# Reshaping a helical minibinder against a Single Cache domain protein

Target, a Single Cache domain-containing protein from Pseudomonadota: MLKKAVVAVKADETKALAMFNRGDGAFRDRDLYVFCASASDGSLTAHPTMKGEHLQDIKGKKGFPLGQEIMHEATEGTIRKVTYWWPRPGTDTPKEKTSFFTKVGNQICGVGYYKR

Starting minibinder, 63 residues: MSNAEFTARFVMEMAKMMPPEEGLEMFEEITDALRENYEDSPEYMKILNEIREEYMKYLESQQ

Computed backbone of the complex, before any changes:
């Protein structure tokens, strides 16, 4: 039986979600975080501030249907991207953000960065 | 494993699923932000460097 010392992201949903939701401080106080949502019902299962909300209800600053786009476009085995305006954590001024996302098991997970 | 290490590995796996130029750009942007968060932690910087080396070896294997 071969076992790897490093946990692969694809290997265990429950552990991955727990790791993304840990309060290490650095991600919640910065522009960088991984988000996940249930592919079944759209509920956010990992997010620094919006866990428990639903993708279907999430819109960008100008009403851009961000959550519906992510839920519709997320595809296992493929990385999709979406560019939208979103405030940096701790601010209310939208900045251009690009997020990359995919479907992993029953989760839609992604990560984004703000253009420098 | 720390949240930072786990996130960096997740980002690396995503980058492997993308065209190499685009994947490298995403990987560098995300991991540069991680390095800024942990610049005073030699242990985490070493881990991030190891992950970067792993990703670079992957890219070389795709050429």
């Amino acid at each position: 039986m071969l076992k790897k010392a490093v946990v692969a992201v694809k290997a265990d949903e429950t552990k991955a979600l727990a790791m993304f939701n840990r309060g290490d401080g650095a991600f919640r106080d910065r522009d960088l975080y991984v988000f996940c949502a249930s592919a079944s019902d759209g509920s956010l299962t990992a997010h620094p501030t919006m866990k428990g909300e639903h993708l279907q209800d999430i819109k960008g600053k100008k009403g851009f249907p961000l959550g519906q786009e992510i839920m519709h476009e997320a595809t296992e085995g493929t990385i999709r991207k979406v560019t939208y305006w979103w405030p940096r954590p701790g601010t209310d001024t939208p900045k251009e953000k690009t997020s990359f996302f995919t479907k992993v098991g029953n989760q839609i997970c992604g990560v984004g960065y703000y253009k420098r | 494993m720390s949240n930072a290490e786990f996130t960096a590995r997740f980002v690396m796996e995503m980058a492997k699923m993308m065209p190499p130029e685009e994947g490298l750009e995403m990987f560098e942007e995300i991991t540069d932000a991680l390095r800024e968060n942990y610049e005073d932690s030699p242990e985490y910087m070493k881990i991030l460097n190891e992950i970067r080396e792993e990703y670079m070896k992957y890219l070389e294997s795709q050429q």

The site combined a largely hydrophobic stretch of the target's sheet (Phe100, Cys109, Val111, Tyr113) with neighbouring helices (Val6, Met19, Phe20) and loops (Arg22 to Val34, Gly77 to Ile79). The binder laid its first two helices across this surface.

All structures and binding outcomes here came from computational prediction, and none was measured experimentally. Each round applied several changes to the template, meaning the best design up to that point.

## Helix 1 along the target's helices

Round 1 tried Asn3→Leu/Met17→Ile/Glu29→Gln, which was predicted to be neutral. Binder position 3 traded a hydrogen bond to the target's Met19 backbone for packing against Met19 and Phe20. Ile17 covered the same target loop as methionine had, while uncharged Gln29 kept target Tyr113 but lost the salt bridge to Arg116. Gains and losses may have cancelled, and the starting design remained the template.

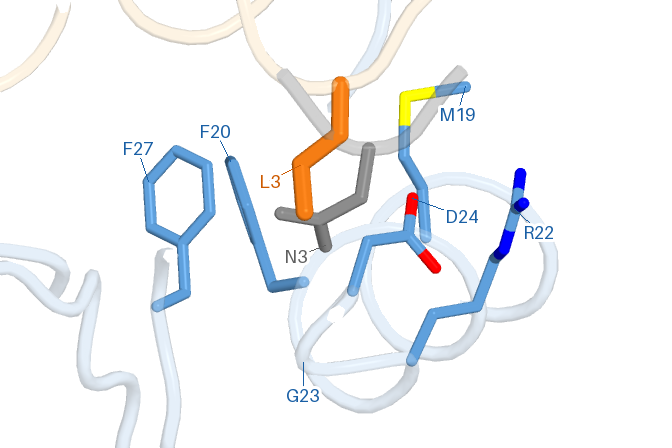
Asn3→Leu, with the old side chain gray, the new one orange, and target residues including Met19, Phe20 and Phe27 blue. Dashes in these pictures mark polar contacts in a single prediction; some don't hold up in repeat predictions, and the text doesn't count them.

In round 2, Asn3→Glu/Met14→Ile/Met17→Phe/Pro19→Asp was expected to hurt badly. The variant could not be placed reliably, so its contacts were unknown. The binder's Met14 and Met17 had both rested against target Ile79, where stiffer side chains may fit less easily, but no single change could be blamed.

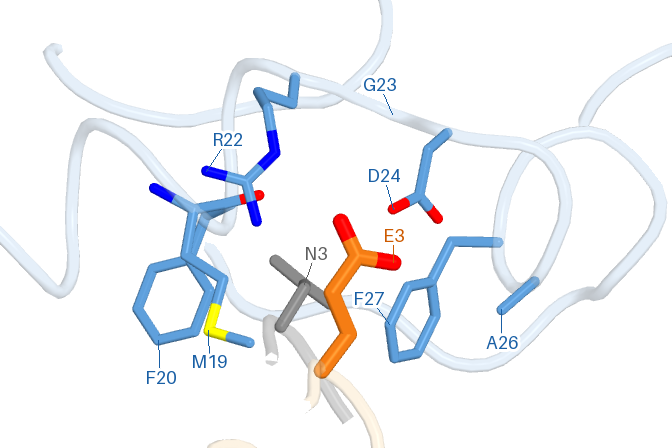
Asn3→Glu, shown with target Met19, Phe20, Asp24 and Phe27.

Asn3→Gln/Phe6→Val/Lys16→Leu, in round 3, was predicted to be beneficial. The binder's Gln3 hydrogen-bonded to the backbone of target Phe20 instead of Met19, and Leu16 grazed target Leu2. The smaller binder Val6 kept target Met19 and Phe20 while releasing Val9 and Ala16. Binder Thr7 and Phe10 both gained target Val111, suggesting that helix 1 sat more snugly on the sheet. All three changes entered the template.

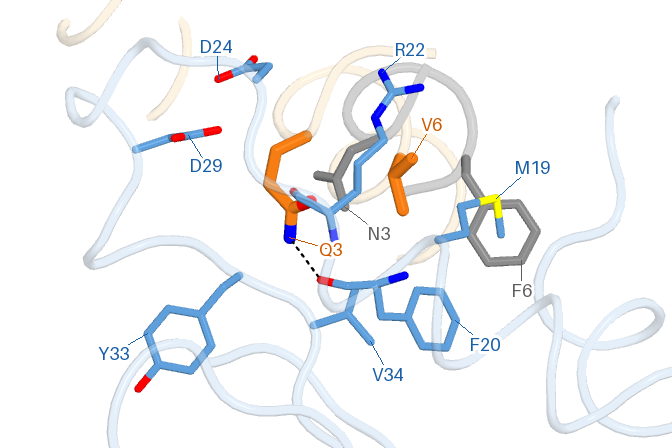
Asn3→Gln/Phe6→Val, with target Met19, Phe20, Tyr33 and Val34.

Round 4 brought Thr7→Ile/Met12→Leu/Glu13→Gly and was expected to help. Where Thr7 had met target Val111, Ile7 lay against target Leu32 and Tyr33, plausible partners for a larger, fully nonpolar side chain. Leu12 retained only a light touch on target Leu2. Gly13 gave up glutamate's hydrogen bonds to the target backbone at Lys4 to Val6, so those appeared dispensable in this combination. This variant became the template.

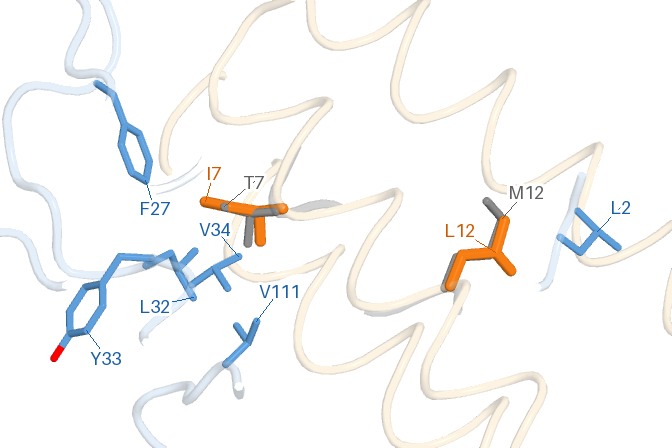
Thr7→Ile/Met12→Leu, with target Leu2, Leu32, Tyr33 and Val111.

The prediction for round 5, Ile7→Met/Met18→Trp/Ala33→Leu, was strongly deleterious, and no dependable complex emerged. In the template, binder Ile7 and Ala33 shared target Leu32, while Met18 lay against target Ile79 and Phe100. Longer or bulkier side chains may have crowded these occupied surfaces.

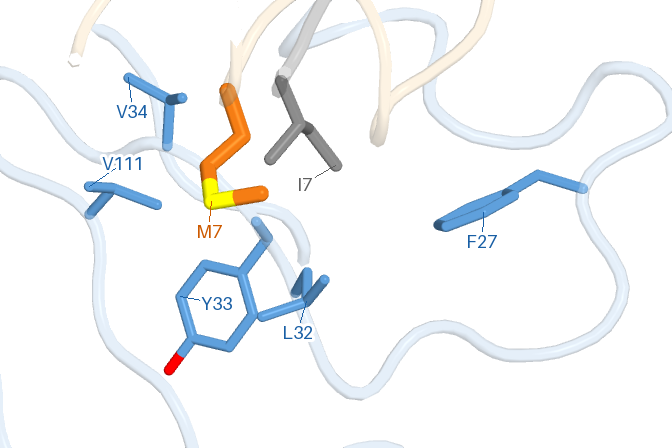
Ile7→Met, with target Phe27, Leu32, Tyr33 and Val111.

Round 6, Met1→Lys/Gln3→Ala/Gly13→Trp, was expected to hurt severely. Ala3 could not make glutamine's side-chain hydrogen bonds to the backbone of target Met19 and Arg22, and the binder's first residue also let go of Arg22. Trp13 reached target Val9 and Val104, but the binder shifted and its Ile7 left target Tyr33. The new aromatic packing apparently did not repay those losses.

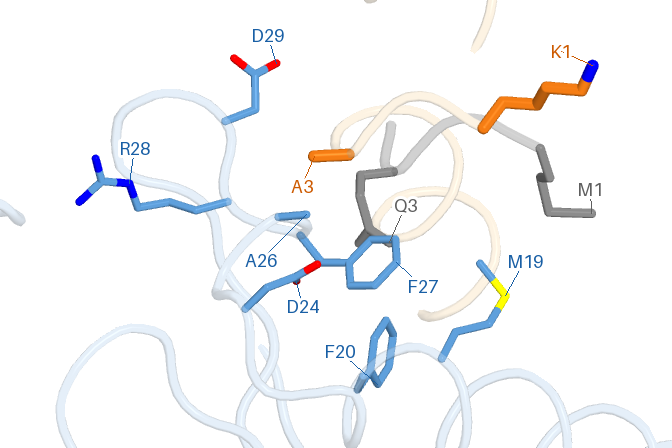
Gln3→Ala/Met1→Lys, with target Met19, Ala26, Phe27 and Arg28.

## Helix 2, the sheet and the Leu32 loop

Gly13→Asn/Asn37→Asp/Tyr58→Phe was predicted to be deleterious in round 7. Asn13 added little contact, and Phe58 lost tyrosine's hold on target Leu2. Asp37 no longer brushed target Phe27 or Asp31, perhaps because its negative charge was unwelcome beside Asp31. These small differences explained the result only partly.

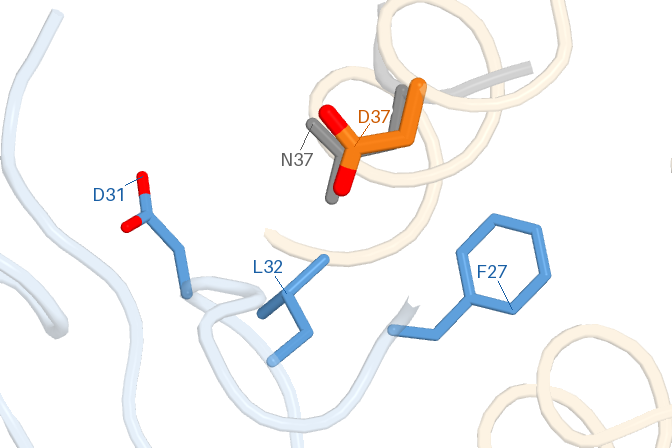
Asn37→Asp, with target Phe27, Asp31 and Leu32.

Round 8 combined Leu16→Val/Glu29→Asn/Ile30→Arg, a set expected to hurt greatly. The binder's placement became uncertain. Its Ile30 had covered target Val111 and Tyr113, so forcing a charge into that nonpolar patch was a plausible cause. However, the shortened side chains at 16 and 29 had also made contacts, with target Leu2 and Lys3 and with Tyr113, respectively.

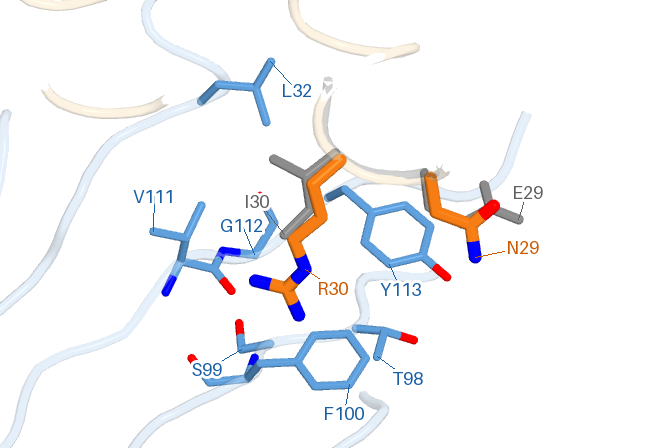
Ile30→Arg/Glu29→Asn overlaid on the template's pose, with target Leu32, Phe100, Val111 and Tyr113.

For round 9, Met26→Tyr/Asn37→Lys/Tyr38→Ile was predicted to be highly deleterious. Binder Met26 had leaned on target Phe100, Tyr38 on target Ala26 and Phe27, and Asn37 had skimmed the same loop. Without a trustworthy model of the variant, the cause remained open.

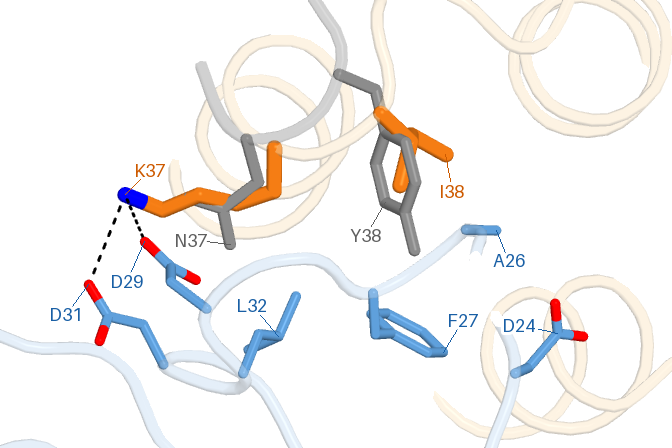
Asn37→Lys/Tyr38→Ile, with target Ala26, Phe27, Asp29 and Asp31.

Val6→Ile/Glu29→Met/Ala33→Asn followed in round 10 and was expected to hurt. Asn33 added a hydrogen bond to target Arg116, Met29 kept target Tyr113, and Ile6 exchanged target Met19 for Phe27. The binder moved, however, breaking Gln3's bonds to target Met19 and Arg22 and parting Ile7 from target Tyr33. Extra bulk at binder position 6 or 33 may have displaced it.

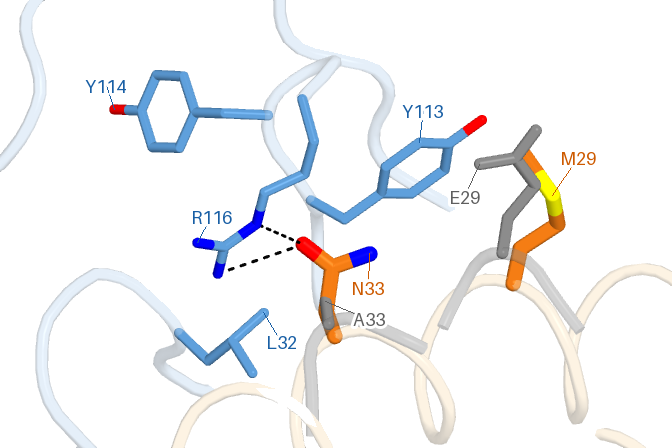
Ala33→Asn/Glu29→Met, with target Leu32, Tyr113 and Arg116.

Round 11 tested Val11→Glu/Glu36→Trp/Asn37→Lys, with a strongly deleterious prediction. Lys37 formed salt bridges with target Asp29 and Asp31, while Trp36 stayed against target Arg116 without the former charge pairing. Glu11 lost valine's contact with target Val111, and binder Met14 left that residue too. A carboxylate beside the hydrophobic sheet may have cost more than the peripheral salt bridges returned.

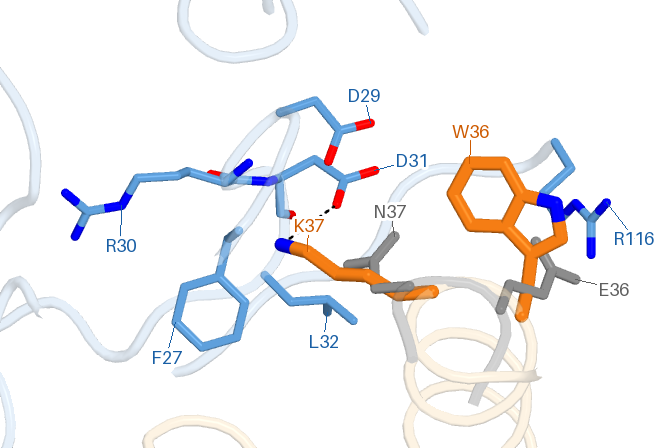
Asn37→Lys/Glu36→Trp, with target Asp29, Asp31 and Arg116.

## The central patch and its flanks

In round 12, Gln3→Lys/Arg9→Phe/Val11→Leu/Tyr38→Met was expected to hurt substantially, and the binder found no clear seat. The changes affected its hydrogen bonds to target Met19 and Arg22, a slight contact with Ala5, and packing against Val111, Ala26 and Phe27. Their individual effects could not be separated.

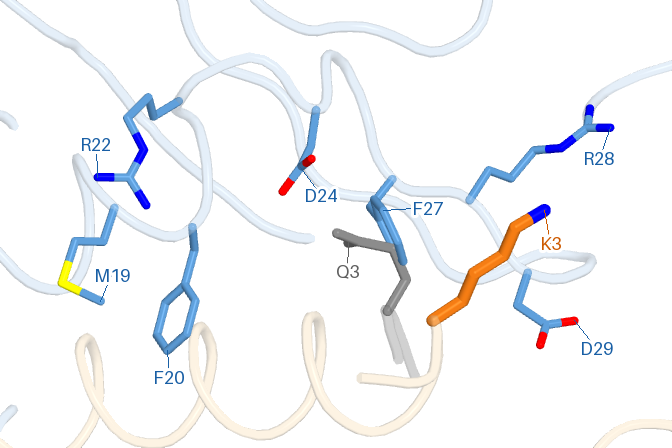
Gln3→Lys, with target Met19, Arg22, Asp24 and Phe27.

Phe10→Val/Leu16→Phe/Tyr44→Arg, in round 13, was predicted to be severely deleterious. The binder's Phe10 had nestled among target Val6, Phe20, Val34 and Cys109 to Val111, whereas Val10 merely grazed target Ala16 in a shifted complex. Position 16 moved from target Leu2 and Lys3 to Val9, and Arg44 lost target Ala26. Valine was probably too small to replace the central ring, although that change was not tested alone.

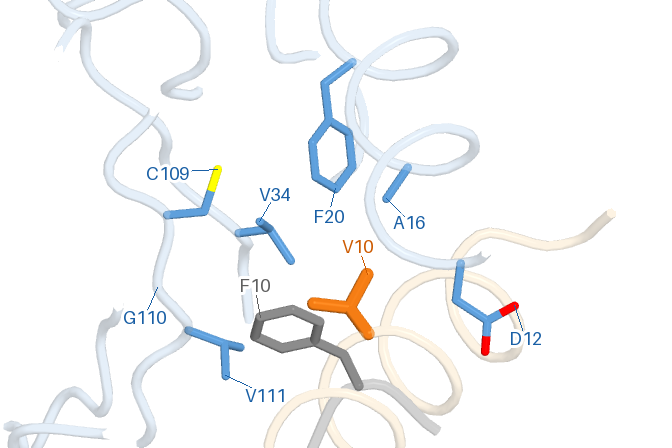
Phe10→Val, with target Ala16, Phe20, Val34, Cys109 and Val111.

Round 14 introduced Glu29→Gly/Tyr38→Glu/Glu54→Phe and was expected to hurt badly. Phe54, on binder helix 3, gained a hydrophobic patch formed by target Leu2, Ala5, Val6 and Val9. Yet Gly29 scarcely reached target Tyr113, and Glu38 lost target Ala26 and Phe27. The binder also slid, taking its Ile7 off target Leu32, so the new patch seemed a poor substitute for the established ones.

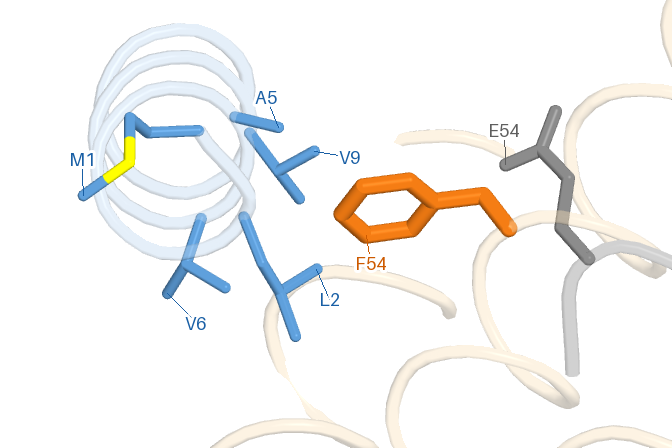
Glu54→Phe, with target Leu2, Ala5, Val6 and Val9.

## The Asp24 loop and the Phe100 edge

A strongly deleterious effect was predicted for round 15, Gln3→Asp/Met26→Val/Ile30→Met. In a displaced complex, binder Asp3 sat near the like charge of target Asp24. Position 26 moved from target Phe100 to Ile79, and position 30 from target Val111 and Tyr113 to Ile79 and Phe100. Binder Val11 and Met14 also left Val111, suggesting that both helices had slipped across the sheet.

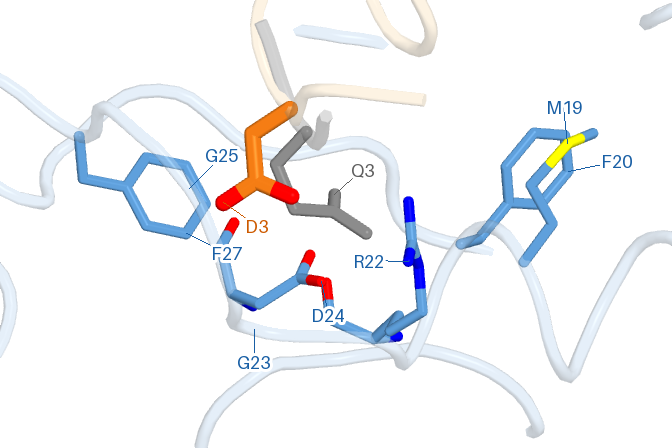
Gln3→Asp, with target Arg22, Gly23, Asp24 and Phe27.

Round 16, Gln3→Asn/Met26→Leu/Glu54→Ile, was expected to hurt greatly. Asn3 lost glutamine's hydrogen bonds and only brushed target Ala26, Leu26 kept target Phe100, and Ile54 made no lasting contact. The binder shifted, drawing its Met14 and Ile30 off target Val111. The local contacts did not explain why it moved.

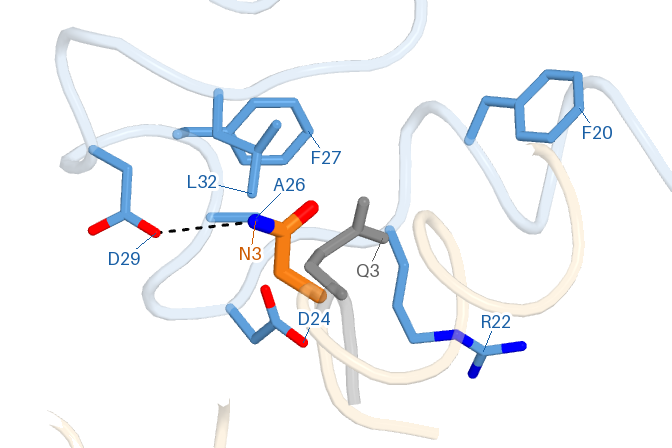
Gln3→Asn, with target Arg22, Asp24, Ala26 and Phe27.

Ser2→Asp/Arg9→Phe/Met26→Lys was predicted to be highly deleterious in round 17. Phe9 gained packing against target Ala5 and Met19, but Asp2 lost serine's faint contacts with target Arg22 and Asp24, and Lys26 lay by target Ile79 instead of Phe100. As the binder moved, its Val11 left target Val111. Charged lysine may have been a poor stand-in for methionine on this nonpolar edge.

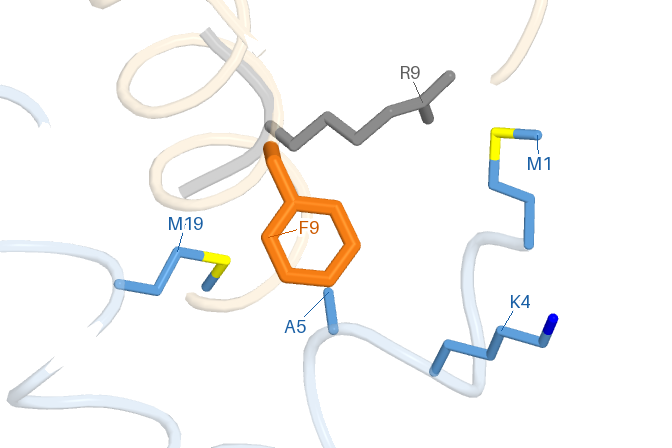
Arg9→Phe, with target Met1, Lys4, Ala5 and Met19.

Round 18 applied Gln3→Asp/Asp32→Glu/Glu36→Gly/Tyr44→Asp, which was expected to help. Binder Asp3 gave up the bonds to target Met19 and Arg22, instead resting against Gly23 and hydrogen-bonding to the Asp24 backbone. Gly36 lost the salt bridge to target Arg116, Asp44 left target Ala26, and binder position 32 stayed off the interface. These contacts did not clearly explain the gain. Gln3→Asp had also appeared in round 15, so the accompanying changes evidently mattered, and here binder Met26 and Ile30 were intact. All four changes were kept.

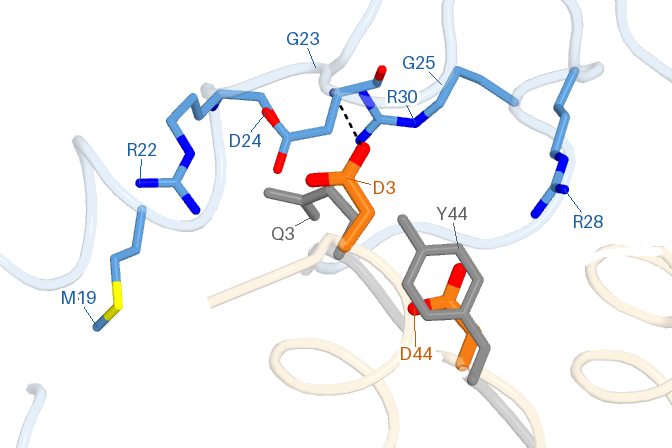
Gln3→Asp/Tyr44→Asp, with target Arg22, Gly23, Asp24 and Arg28.

## The whole interface

The best design overall came from round 18: MSDAEVIARFVLGMALMMPPEEGLEMFEEITEALRGNYEDSPEDMKILNEIREEYMKYLESQQ

It carried the changes of rounds 3, 4 and 18: Asn3→Asp (by way of Gln) and Phe6→Val/Thr7→Ile/Met12→Leu/Glu13→Gly/Lys16→Leu/Asp32→Glu/Glu36→Gly/Tyr44→Asp. Its predicted binding was far better than that of the starting design, and its interface was modelled with confidence.

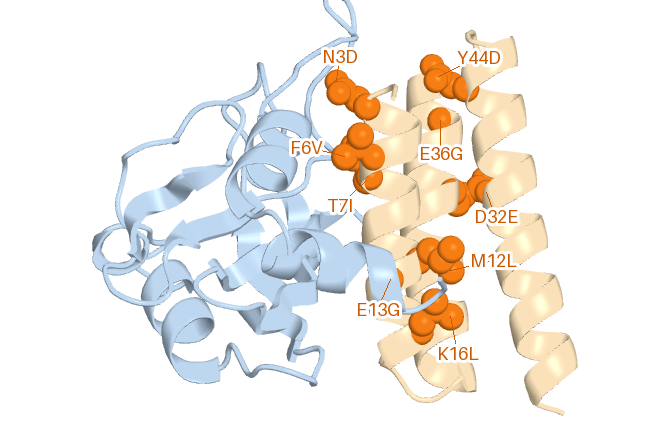
The final complex, with the target pale blue, the binder pale orange, and side chains differing from the start as orange spheres.

The predictions favored a continuous hydrophobic face around target Val111, although grouped changes made each residue's role an inference. On binder helix 1, that meant an aromatic Phe10 at the centre, compact valines at 6 and 11, and Ile7 against target Leu32 and Tyr33. Flexible methionines at 14, 17, 18 and 26 covered the target's Ile79 and Phe100 edge. On helix 2, aliphatic Ile30 and Leu34 met target Val111 and Leu32, respectively, with Glu29 alongside target Tyr113.

At the rim, the favored designs had a polar residue at binder position 3, Gln or Asp, hydrogen-bonded to the target backbone, while the Glu36 salt bridge was dispensable. The predictions disfavored combinations that put charge at binder positions 11, 26 or 30, shrank Phe10, or enlarged Gly13, Met18 or Ala33. New peripheral contacts did not rescue designs that slid away from the central packing.